A phenylalanine in a loop, beside a helix bearing two glutamates, marked the binding site on the target, a DUF4240 domain-containing protein from Actinomycetes. The binder was a helical minibinder of 93 residues. All structures and all effects of sequence changes described here were predicted by computation, not measured.

Target sequence: MTEPDETYDPTRHPDLLRWMGERQDAHERWAEQTSFAGVLDFTPASLGILDELIRETANSMEEVTDQRMTPFIQGAIWYVGEVFCRHQKMVWKYIPDIVSGELEPFFNAAGETSALDHPCVGAPDDPESYLYPLNMLRRILLTEDEVGNPVEETLSSIFANPFDEDDEDDGEELDPTGGWG

Starting binder: SRRLRYLSFAARFAELYEDPIVRGNRGYHTRLAPVLHAFIEYFRRQGDTEIADFLQRFFNDYLRAVRAGTVEERRRIFRAALAELQGKVAELQ

Structure prediction before any mutation:
Amino acid sequence: MTEPDETYDPTRHPDLLRWMGERQDAHERWAEQTSFAGVLDFTPASLGILDELIRETANSMEEVTDQRMTPFIQGAIWYVGEVFCRHQKMVWKYIPDIVSGELEPFFNAAGETSALDHPCVGAPDDPESYLYPLNMLRRILLTEDEVGNPVEETLSSIFANPFDEDDEDDGEELDPTGGWG
Amino acid sequence: SRRLRYLSFAARFAELYEDPIVRGNRGYHTRLAPVLHAFIEYFRRQGDTEIADFLQRFFNDYLRAVRAGTVEERRRIFRAALAELQGKVAELQ
């Protein structure tokens, strides 16, 4: 990641600010359409519900990516990011690739101003602090790493160790069964 | 109602994953437990101690099942707990 220049503030990008407002305004309807508005309360525990909703909607990382502009995935990206902002003191950022002083998005958000392709969250005063909620939604569908070892992550396990880049299977945190024989 | 919706979801999820859970697939435990936790916390916040306590008992029975020594014992215990959950869903309908 390149450092932002002195004139660019990743927390104040106009498309990010507009997207955040649109996501906040859409949240009640989004939550109602999931049928689980009562438990989608921005607590870390609620990530378990969203985790299963994503798995019901998509069977692979590619399917999450292909659906990223839909209202459901856009709302899920915002929801996850908000849980991080509320419980780990992060802020929203938008860090597009910069070419010759102009900003370009990571993904082409072609034509849809209410859908931001790849927003992130991170510590407000650390330009190297960024996490991408879309990638978290994709990661829970990953079954093998690049070497072929099984991987099994959940939104809850990612939230607990957000900077763990190894994609470790974190099943031990909830494994009461040690030593099934 | 939310009682019915949430308990129906939990029952469907537990039914769908009974076999891998009782055979010790730890990935399904990491998915079922957070869902149950979210529902328990929700009903406690709403003051619905009847449903919160019921779900807590189901979760405790689930843990007892996964700690049993054989697949047959785990399945028997899990099925008994699931039957109670299914019965509660039927009662709420």
């Amino acid at each position: 990641m390149t450092e932002p220049d002195e004139t660019y503030d990743p927390t104040r990008h106009p498309d990010l600010l507009r997207w955040m407002g649109e996501r906040q305004d859409a949240h009640e309807r989004w939550a109602e359409q999931t049928s689980f508005a009562g438990v989608l309360d921005f607590t870390p525990a609620s990530l378990g519900i969203l985790d299963e909703l994503i798995r019901e909607t998509a069977n692979s990382m590619e399917e999450v990516t292909d659906q990223r502009m839909t209202p459901f995935i856009q709302g899920a990206i915002w929801y996850v990011g908000e849980v991080f902002c509320r419980h780990q003191k992060m802020v929203w950022k938008y860090i597009p690739d910069i070419v010759s002083g102009e900003l370009e998005p990571f993904f082409n958000a072609a034509g849809e101003t209410s859908a931001l392709d790849h927003p992130c969250v991170g510590a407000p005063d650390d330009p190297e602090s960024y996490l991408y909620p879309l990638n978290m939604l994709r990661r829970i569908l990953l079954t093998e790493d690049e070497v072929g070892n099984p991987v099994e992550e959940t939104l809850s396990s990612i939230f607990a160790n957000p900077f763990d880049e190894d994609d470790e299977d974190d099943g031990e945190e909830l494994d009461p069964t040690g030593g099934w024989g | 109602s939310r009682r019915l919706r949430y308990l129906s979801f939990a029952a469907r999820f537990a039914e769908l994953y009974e076999d891998p859970i009782v055979r010790g697939n730890r990935g399904y435990h990491t998915r079922l437990a957070p869902v149950l936790h979210a529902f328990i916390e929700y009903f406690r916040r709403q003051g619905d101690t009847e449903i919160a306590d019921f779900l807590q008992r189901f979760f405790n029975d689930y843990l007892r099942a996964v700690r049993a020594g054989t697949v047959e014992e785990r399945r028997r215990i899990f099925r008994a707990a699931l039957a109670e959950l299914q019965g509660k869903v039927a009662e709420l309908q």

At the start, the binder's first two helices covered target Phe36, Val39 and Ile49, while its arginines paired with target Asp41, Glu52 and Glu56. Each step altered the incumbent, the best design up to that point, and was compared with it.

## Step 1: Y6A/V66S

Binder Tyr6, in helix 1, lay against target Phe36 and Val39 and hydrogen-bonded to the Gly38 backbone; Val66, in helix 3, grazed target Pro176. The Y6A/V66S change was predicted to hurt binding and was dropped. The variant could not be placed reliably on the target. Losing the tyrosine's ring and hydroxyl seemed the likelier cause.

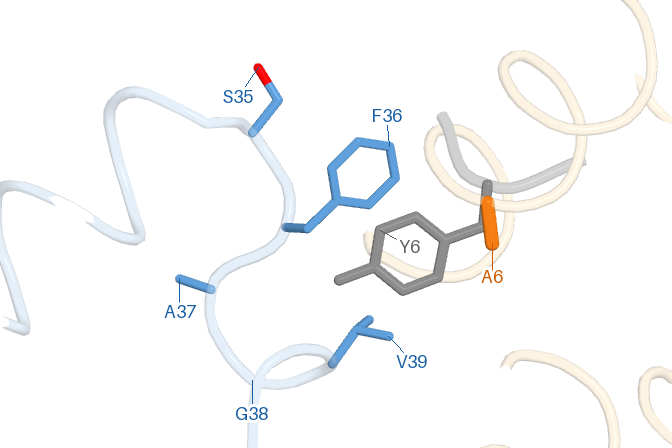
Y6A beside target Phe36, Gly38 and Val39, with the old side chain in gray, the new one in orange and target residues in blue. The close-ups each come from a single predicted structure, whose polar contacts are dashed; a bond that most other predictions lack is treated as absent in the text.

## Step 2: Y6M/R74V

Methionine replaced the same loop-binding tyrosine, and valine replaced binder Arg74, a helix 4 residue without a regular target partner. The variant probably bound worse, according to the prediction, and was set aside. No dependable binding mode emerged, suggesting that a flexible hydrophobic chain could not stand in for tyrosine, although R74V may have contributed.

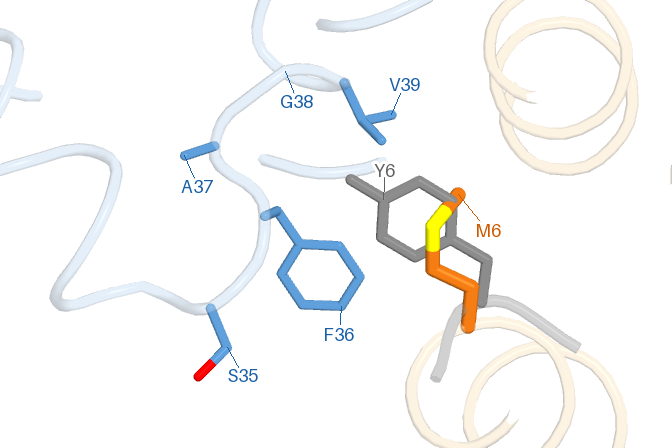
Y6M with the target stretch from Ser35 to Val39.

## Step 3: Y6T/H29Y

Binder Tyr6 became threonine, while His29, which rested on target Pro176 from helix 2, became tyrosine. Next to the incumbent, this variant was computed to bind worse, so the starting design stayed. Its placement was uncertain. Threonine has a hydroxyl but lacks tyrosine's reach and flat surface. All three replacements pointed to a need for Tyr6, though none tested it alone.

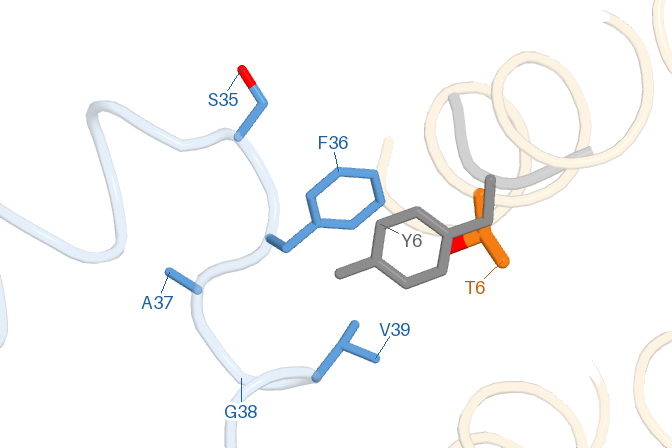
Y6T near target Phe36, Gly38 and Val39.

## Step 4: H37K/Y62F

Binder His37, in helix 2, only brushed target Ala45, and Tyr62, in helix 3, had no consistent contact. With H37K/Y62F in place, the binder was expected to bind better, and both changes were carried forward. Neither new side chain engaged the target steadily, so the contacts did not explain the gain.

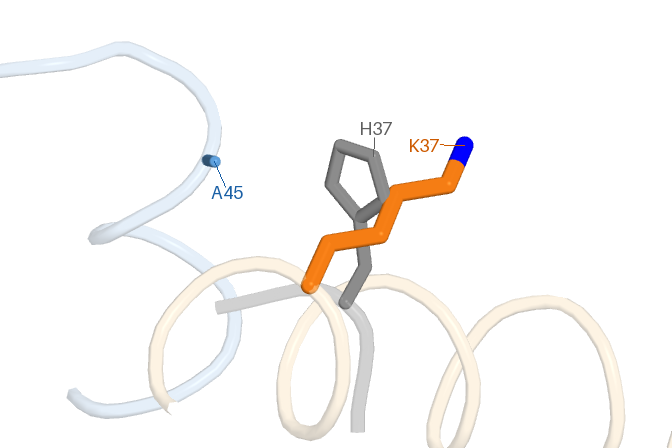
H37K beside target Ala45.

## Step 5: R5S/N25R

Binder Arg5, in helix 1, leaned on target Ser35 and Phe36, whereas Asn25 sat in a binder loop without a partner. The R5S/N25R change weakened predicted binding and was not kept. Neither replacement held a contact, and the binder shifted. Serine was probably too short to cover the target loop as arginine had.

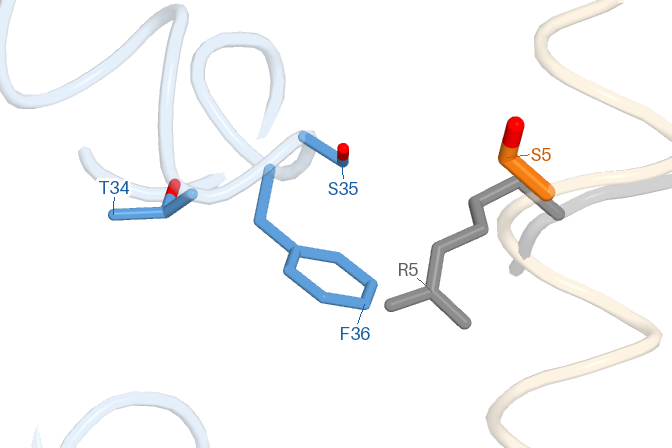
R5S with target Thr34, Ser35 and Phe36.

## Step 6: F9M/G24F

Binder Phe9, in helix 1, contacted target Phe36 and Glu52; Gly24, in the binder loop, made no lasting contact. The F9M/G24F variant was modelled as the poorer binder and was discarded.

Met9 reached target Phe36, Ile49, Glu52 and Leu53, but the binder moved. Its Arg5 and Arg12 gained salt bridges to target Glu56 and Glu52, respectively, while Tyr6 lost its hydrogen bond to target Gly38 and Arg31 its bridge to Glu52. The rigid ring may have seated the helix better, though G24F could also have mattered.

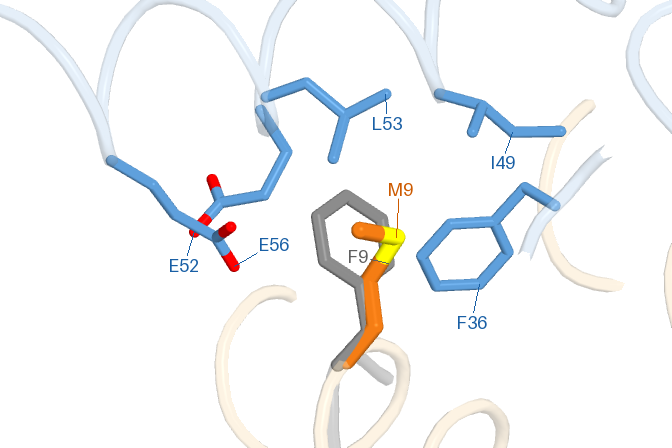
F9M among target Phe36, Ile49, Glu52, Leu53 and Glu56, with the old binder superimposed on the new pose.

## Step 7: G24E/N25H

Binder loop residues Gly24 and Asn25, neither in steady contact with the target, became glutamate and histidine. Against the incumbent, the variant was predicted to bind about equally well and was not adopted. His25 skimmed target Glu152, binder Arg31 formed a salt bridge to that glutamate, and binder Val35 and Lys37 met target Gly48 and Ala45, respectively. These added contacts brought no evident advantage.

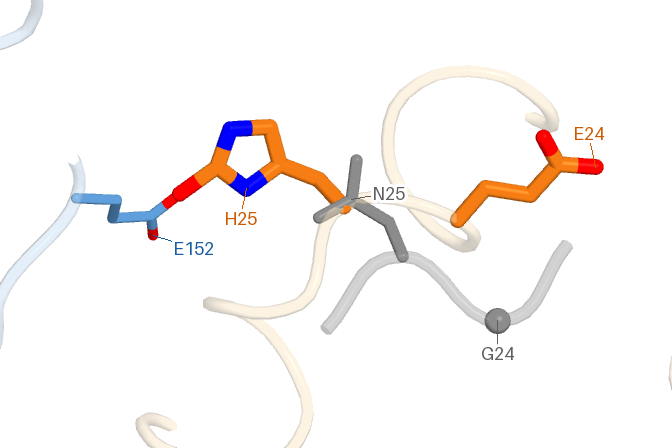
G24E/N25H near target Glu152, with the old binder overlaid on the new pose.

## Step 8: G24V/F39Y

Binder Phe39, in helix 2, nestled against target Phe36, Val39 and Ile49; Gly24 had no partner. With G24V/F39Y in place, computed binding was far worse, and the incumbent stood. No reliable complex was obtained. Tyrosine would put a polar hydroxyl against a hydrophobic patch, a plausible penalty, although valine might also have strained the binder loop.

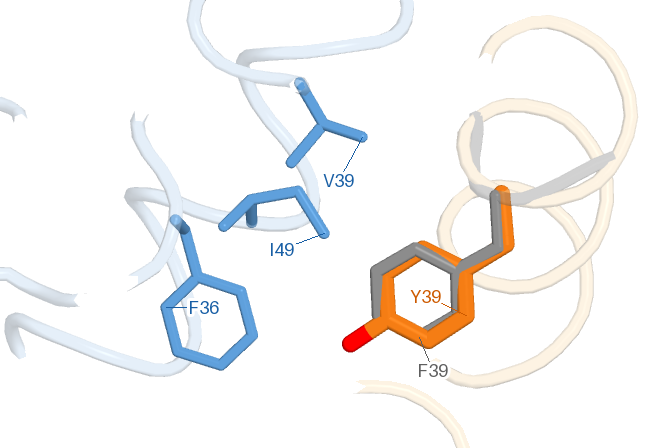
F39Y against target Phe36, Val39 and Ile49, with the variant superimposed on the earlier design's pose.

## Step 9: F13K/P20L

In binder helix 1, Phe13 lay against target Glu52, and Pro20 had no regular contact. The F13K/P20L change was predicted to help binding greatly, and this variant became the incumbent.

Lys13 still lay along target Glu52 but now formed salt bridges to both Glu52 and Glu56. Binder Tyr17 gained packing and a hydrogen bond with Glu52, while Arg31 lost its bridge there and Arg5 came off target Phe36. A positive charge probably suited this acidic face better than an aromatic ring. Leu20 found no partner, but removing proline may have steadied the helix, so the credit could not be assigned.

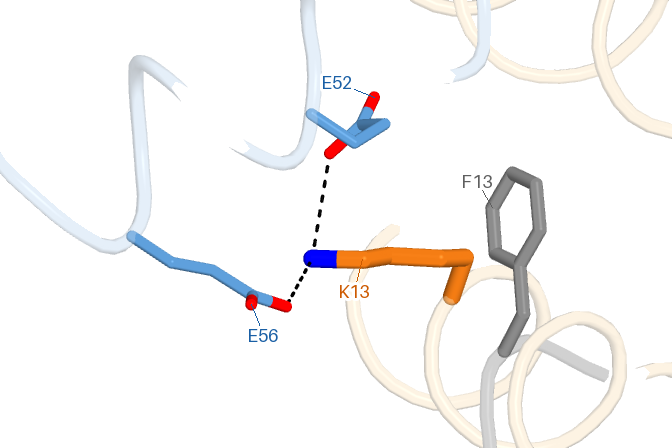
F13K with target Glu52 and Glu56.

## Step 10: V35I/R45V

In binder helix 2, Val35 sat on target Gly48 and Ile49, while Arg45 paired with target Asp41 and hydrogen-bonded to the Gly38 backbone. The V35I/R45V variant was expected to bind worse and was dropped. Ile35 contacted target Ile49 and Glu52, Val45 held no contact, and the binder shifted, its Ala38 leaving target Ala45. Either the lost polar links or the extra bulk at position 35 could have been responsible.

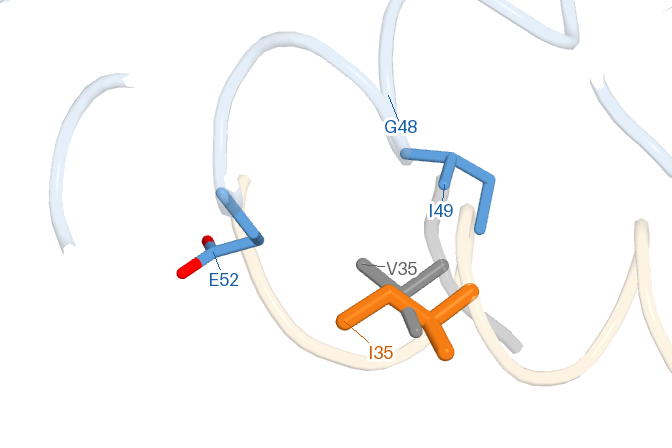
V35I beside target Gly48, Ile49 and Glu52.

## Step 11: F9L/Y17Q

Two aromatic residues of binder helix 1 were replaced: Phe9, which touched target Phe36 and Glu52, and Tyr17, which lay against Glu52 and hydrogen-bonded to it. Next to the incumbent, F9L/Y17Q was computed to bind far worse and was not retained. The binder had no trustworthy placement. This fitted a preference for a ring at position 9, as in step 6, but losing Tyr17 may have cost as much.

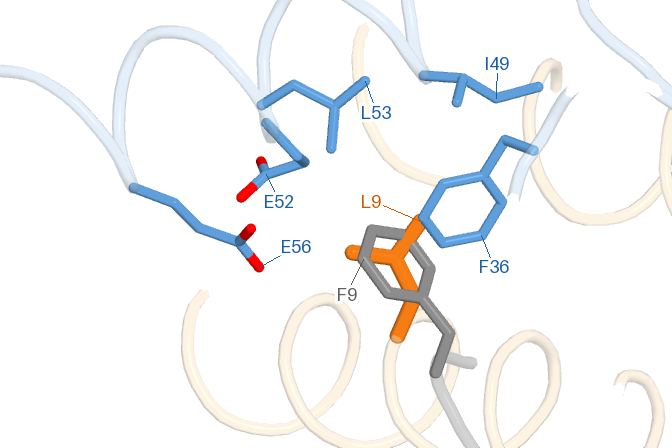
F9L among target Phe36, Ile49, Glu52, Leu53 and Glu56.

## Step 12: R2M/L63K

Binder Arg2, in helix 1, lightly touched target Ala37 and Gly38; Leu63, in helix 3, had no stable contact. With R2M/L63K in place, modelled binding was worse, and the incumbent remained. Met2 had no partner, and Lys63 met target Trp180. As the binder moved, its Arg5 gained a hydrogen bond to target Ser35, but Val35 and Ala38 lost target Gly48 and Ala45. A charge in place of leucine may have disturbed the binder's own packing, though this was not tested separately.

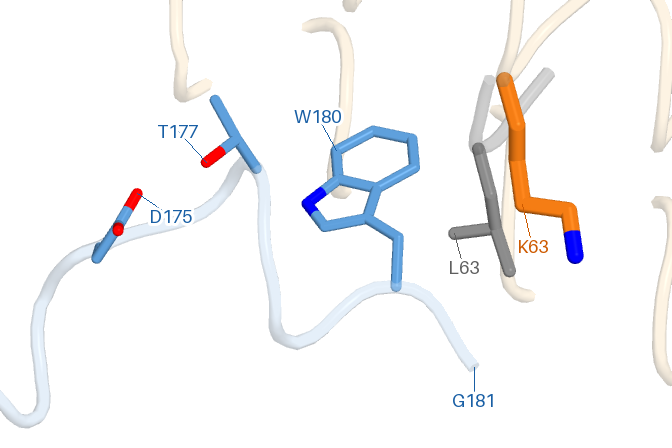
L63K with target Asp175, Thr177, Trp180 and Gly181.

## Step 13: K37I

Binder Lys37, introduced in step 4, made only glancing contact with target Ala45. The K37I change improved predicted binding and was kept. Isoleucine settled against Ala45, and as the sole change it accounted for the gain. A branched hydrophobic side chain probably matched alanine's methyl group better than a mobile, charged one.

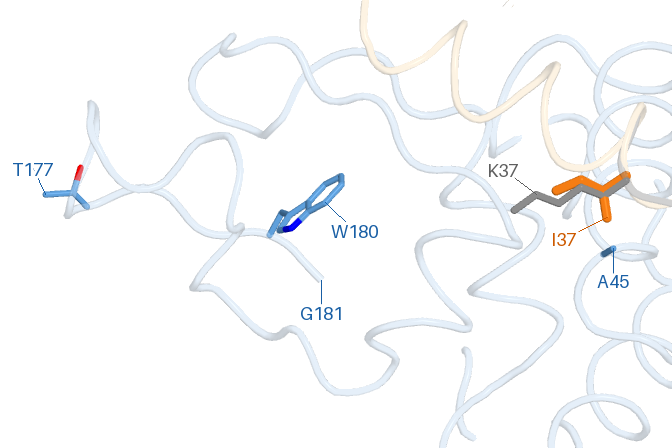
K37I with target Ala45, Thr177, Trp180 and Gly181.

## Step 14: T30K/P34G

In binder helix 2, Thr30 grazed target Thr154, and Pro34 brushed target Ala45, Gly48 and Ser156. The T30K/P34G variant was predicted to bind better and became the incumbent.

The new contacts were faint too: Lys30 with target Glu152, Thr154 and Asp167, and Gly34 with Ala45 and Gly48. The binder repositioned, so that its Tyr6 hydrogen-bonded to the target Val39 backbone, Arg31 regained its bridge to target Glu52, and Val35 traded Gly48 for Glu52. Binder Ile37 and Ala38 left target Ala45. Lysine near acidic residues, or the removal of a proline from the helix, may have favored this seating.

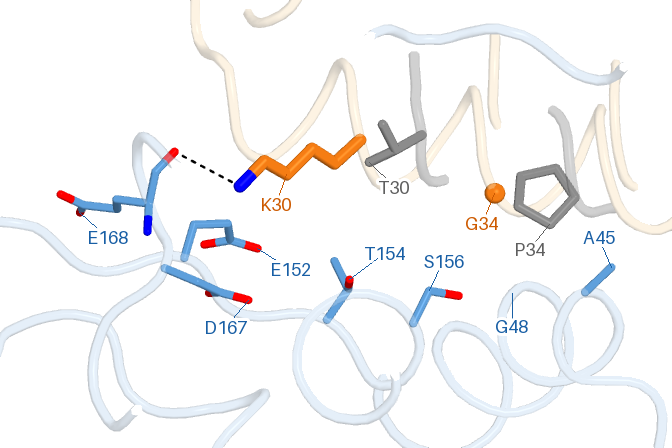
T30K/P34G near target Ala45, Gly48, Glu152, Thr154, Ser156 and Asp167.

## Step 15: R12N/A38F

Binder Arg12, in helix 1, formed a salt bridge with target Glu56, and Ala38, in helix 2, rested on target Ile49. Compared with the incumbent, R12N/A38F was modelled to bind far worse and was discarded. Asn12 lost the bridge, while Phe38 spread over target Val39, Ala45, Ser46 and Ile49. The binder shifted, gaining some packing elsewhere but losing the Tyr6 bond to target Val39 and the Val35 contact with Glu52. The large ring may have acted as a wedge, compounding the loss of charge.

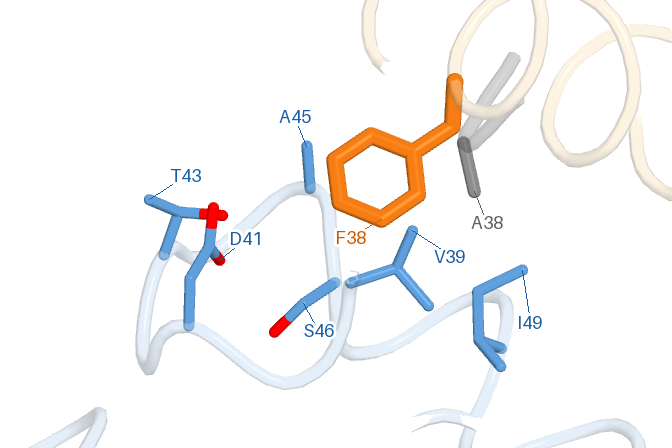
A38F among target Val39, Asp41, Thr43, Ala45, Ser46 and Ile49.

## Step 16: R45K/L63V

Binder Arg45 paired with target Asp41, and Leu63 by now lay against target Leu174. With R45K/L63V in place, the binder was expected to bind about the same, and the incumbent was retained. Lys45 preserved the salt bridge, suggesting that either positive residue could serve. Val63 lost contact with the target at little apparent cost.

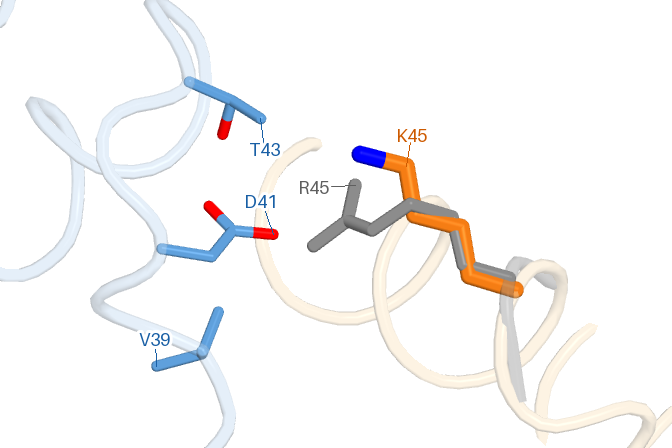
R45K with target Val39, Asp41 and Thr43.

## The resulting design and the target's preferences

The best design came from step 14 and was predicted to bind far better than the start, from which it differed by F13K/P20L/T30K/P34G/H37I/Y62F.

Final binder: SRRLRYLSFAARKAELYEDLIVRGNRGYHKRLAGVLIAFIEYFRRQGDTEIADFLQRFFNDFLRAVRAGTVEERRRIFRAALAELQGKVAELQ

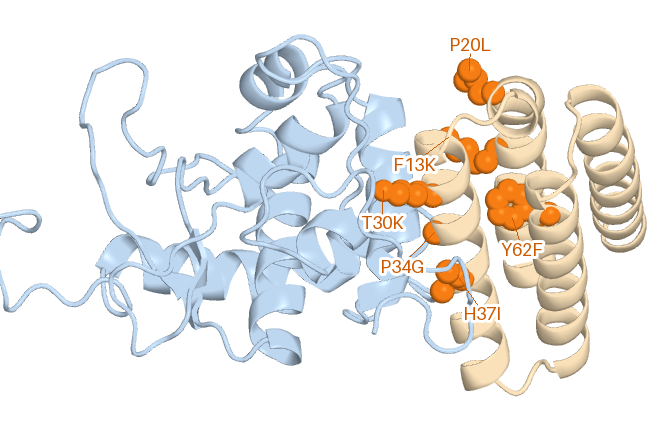
The whole final complex, with the target in pale blue, the binder in pale orange and side chains that differ from the start as orange spheres.

The predictions favored aromatic side chains over the target's hydrophobic patch. Binder Tyr6, Phe9 and Phe39 gathered around target Phe36, flanked by Arg5, while Tyr42 covered target Gly38 and Val39, whose backbone also hydrogen-bonded to Tyr6. Compact residues, binder Val35 and Ala38, fitted against target Ile49. At binder position 37, isoleucine was preferred to lysine and ended up against target Pro176.

On the acidic surface, the predictions favored long, positive side chains: binder Arg12 for target Glu56, Lys13 for Glu52 and Glu56, Arg31 for Glu52, and arginine or lysine at position 45 for Asp41. Binder Tyr17 added a hydrogen bond to target Glu52.

Most changes came in pairs, so the cautions remained inferences. Predicted binding fell in variants that removed the binder's rings at 6, 9 or 17, added a hydroxyl at 39, enlarged 35 or 38, put a charge at 63, or replaced the arginines at 5, 12 or 45 with short neutral residues. Extra contacts did not by themselves signal better predicted binding, particularly when they came with the loss of a hydrogen bond between Tyr6 and the target loop.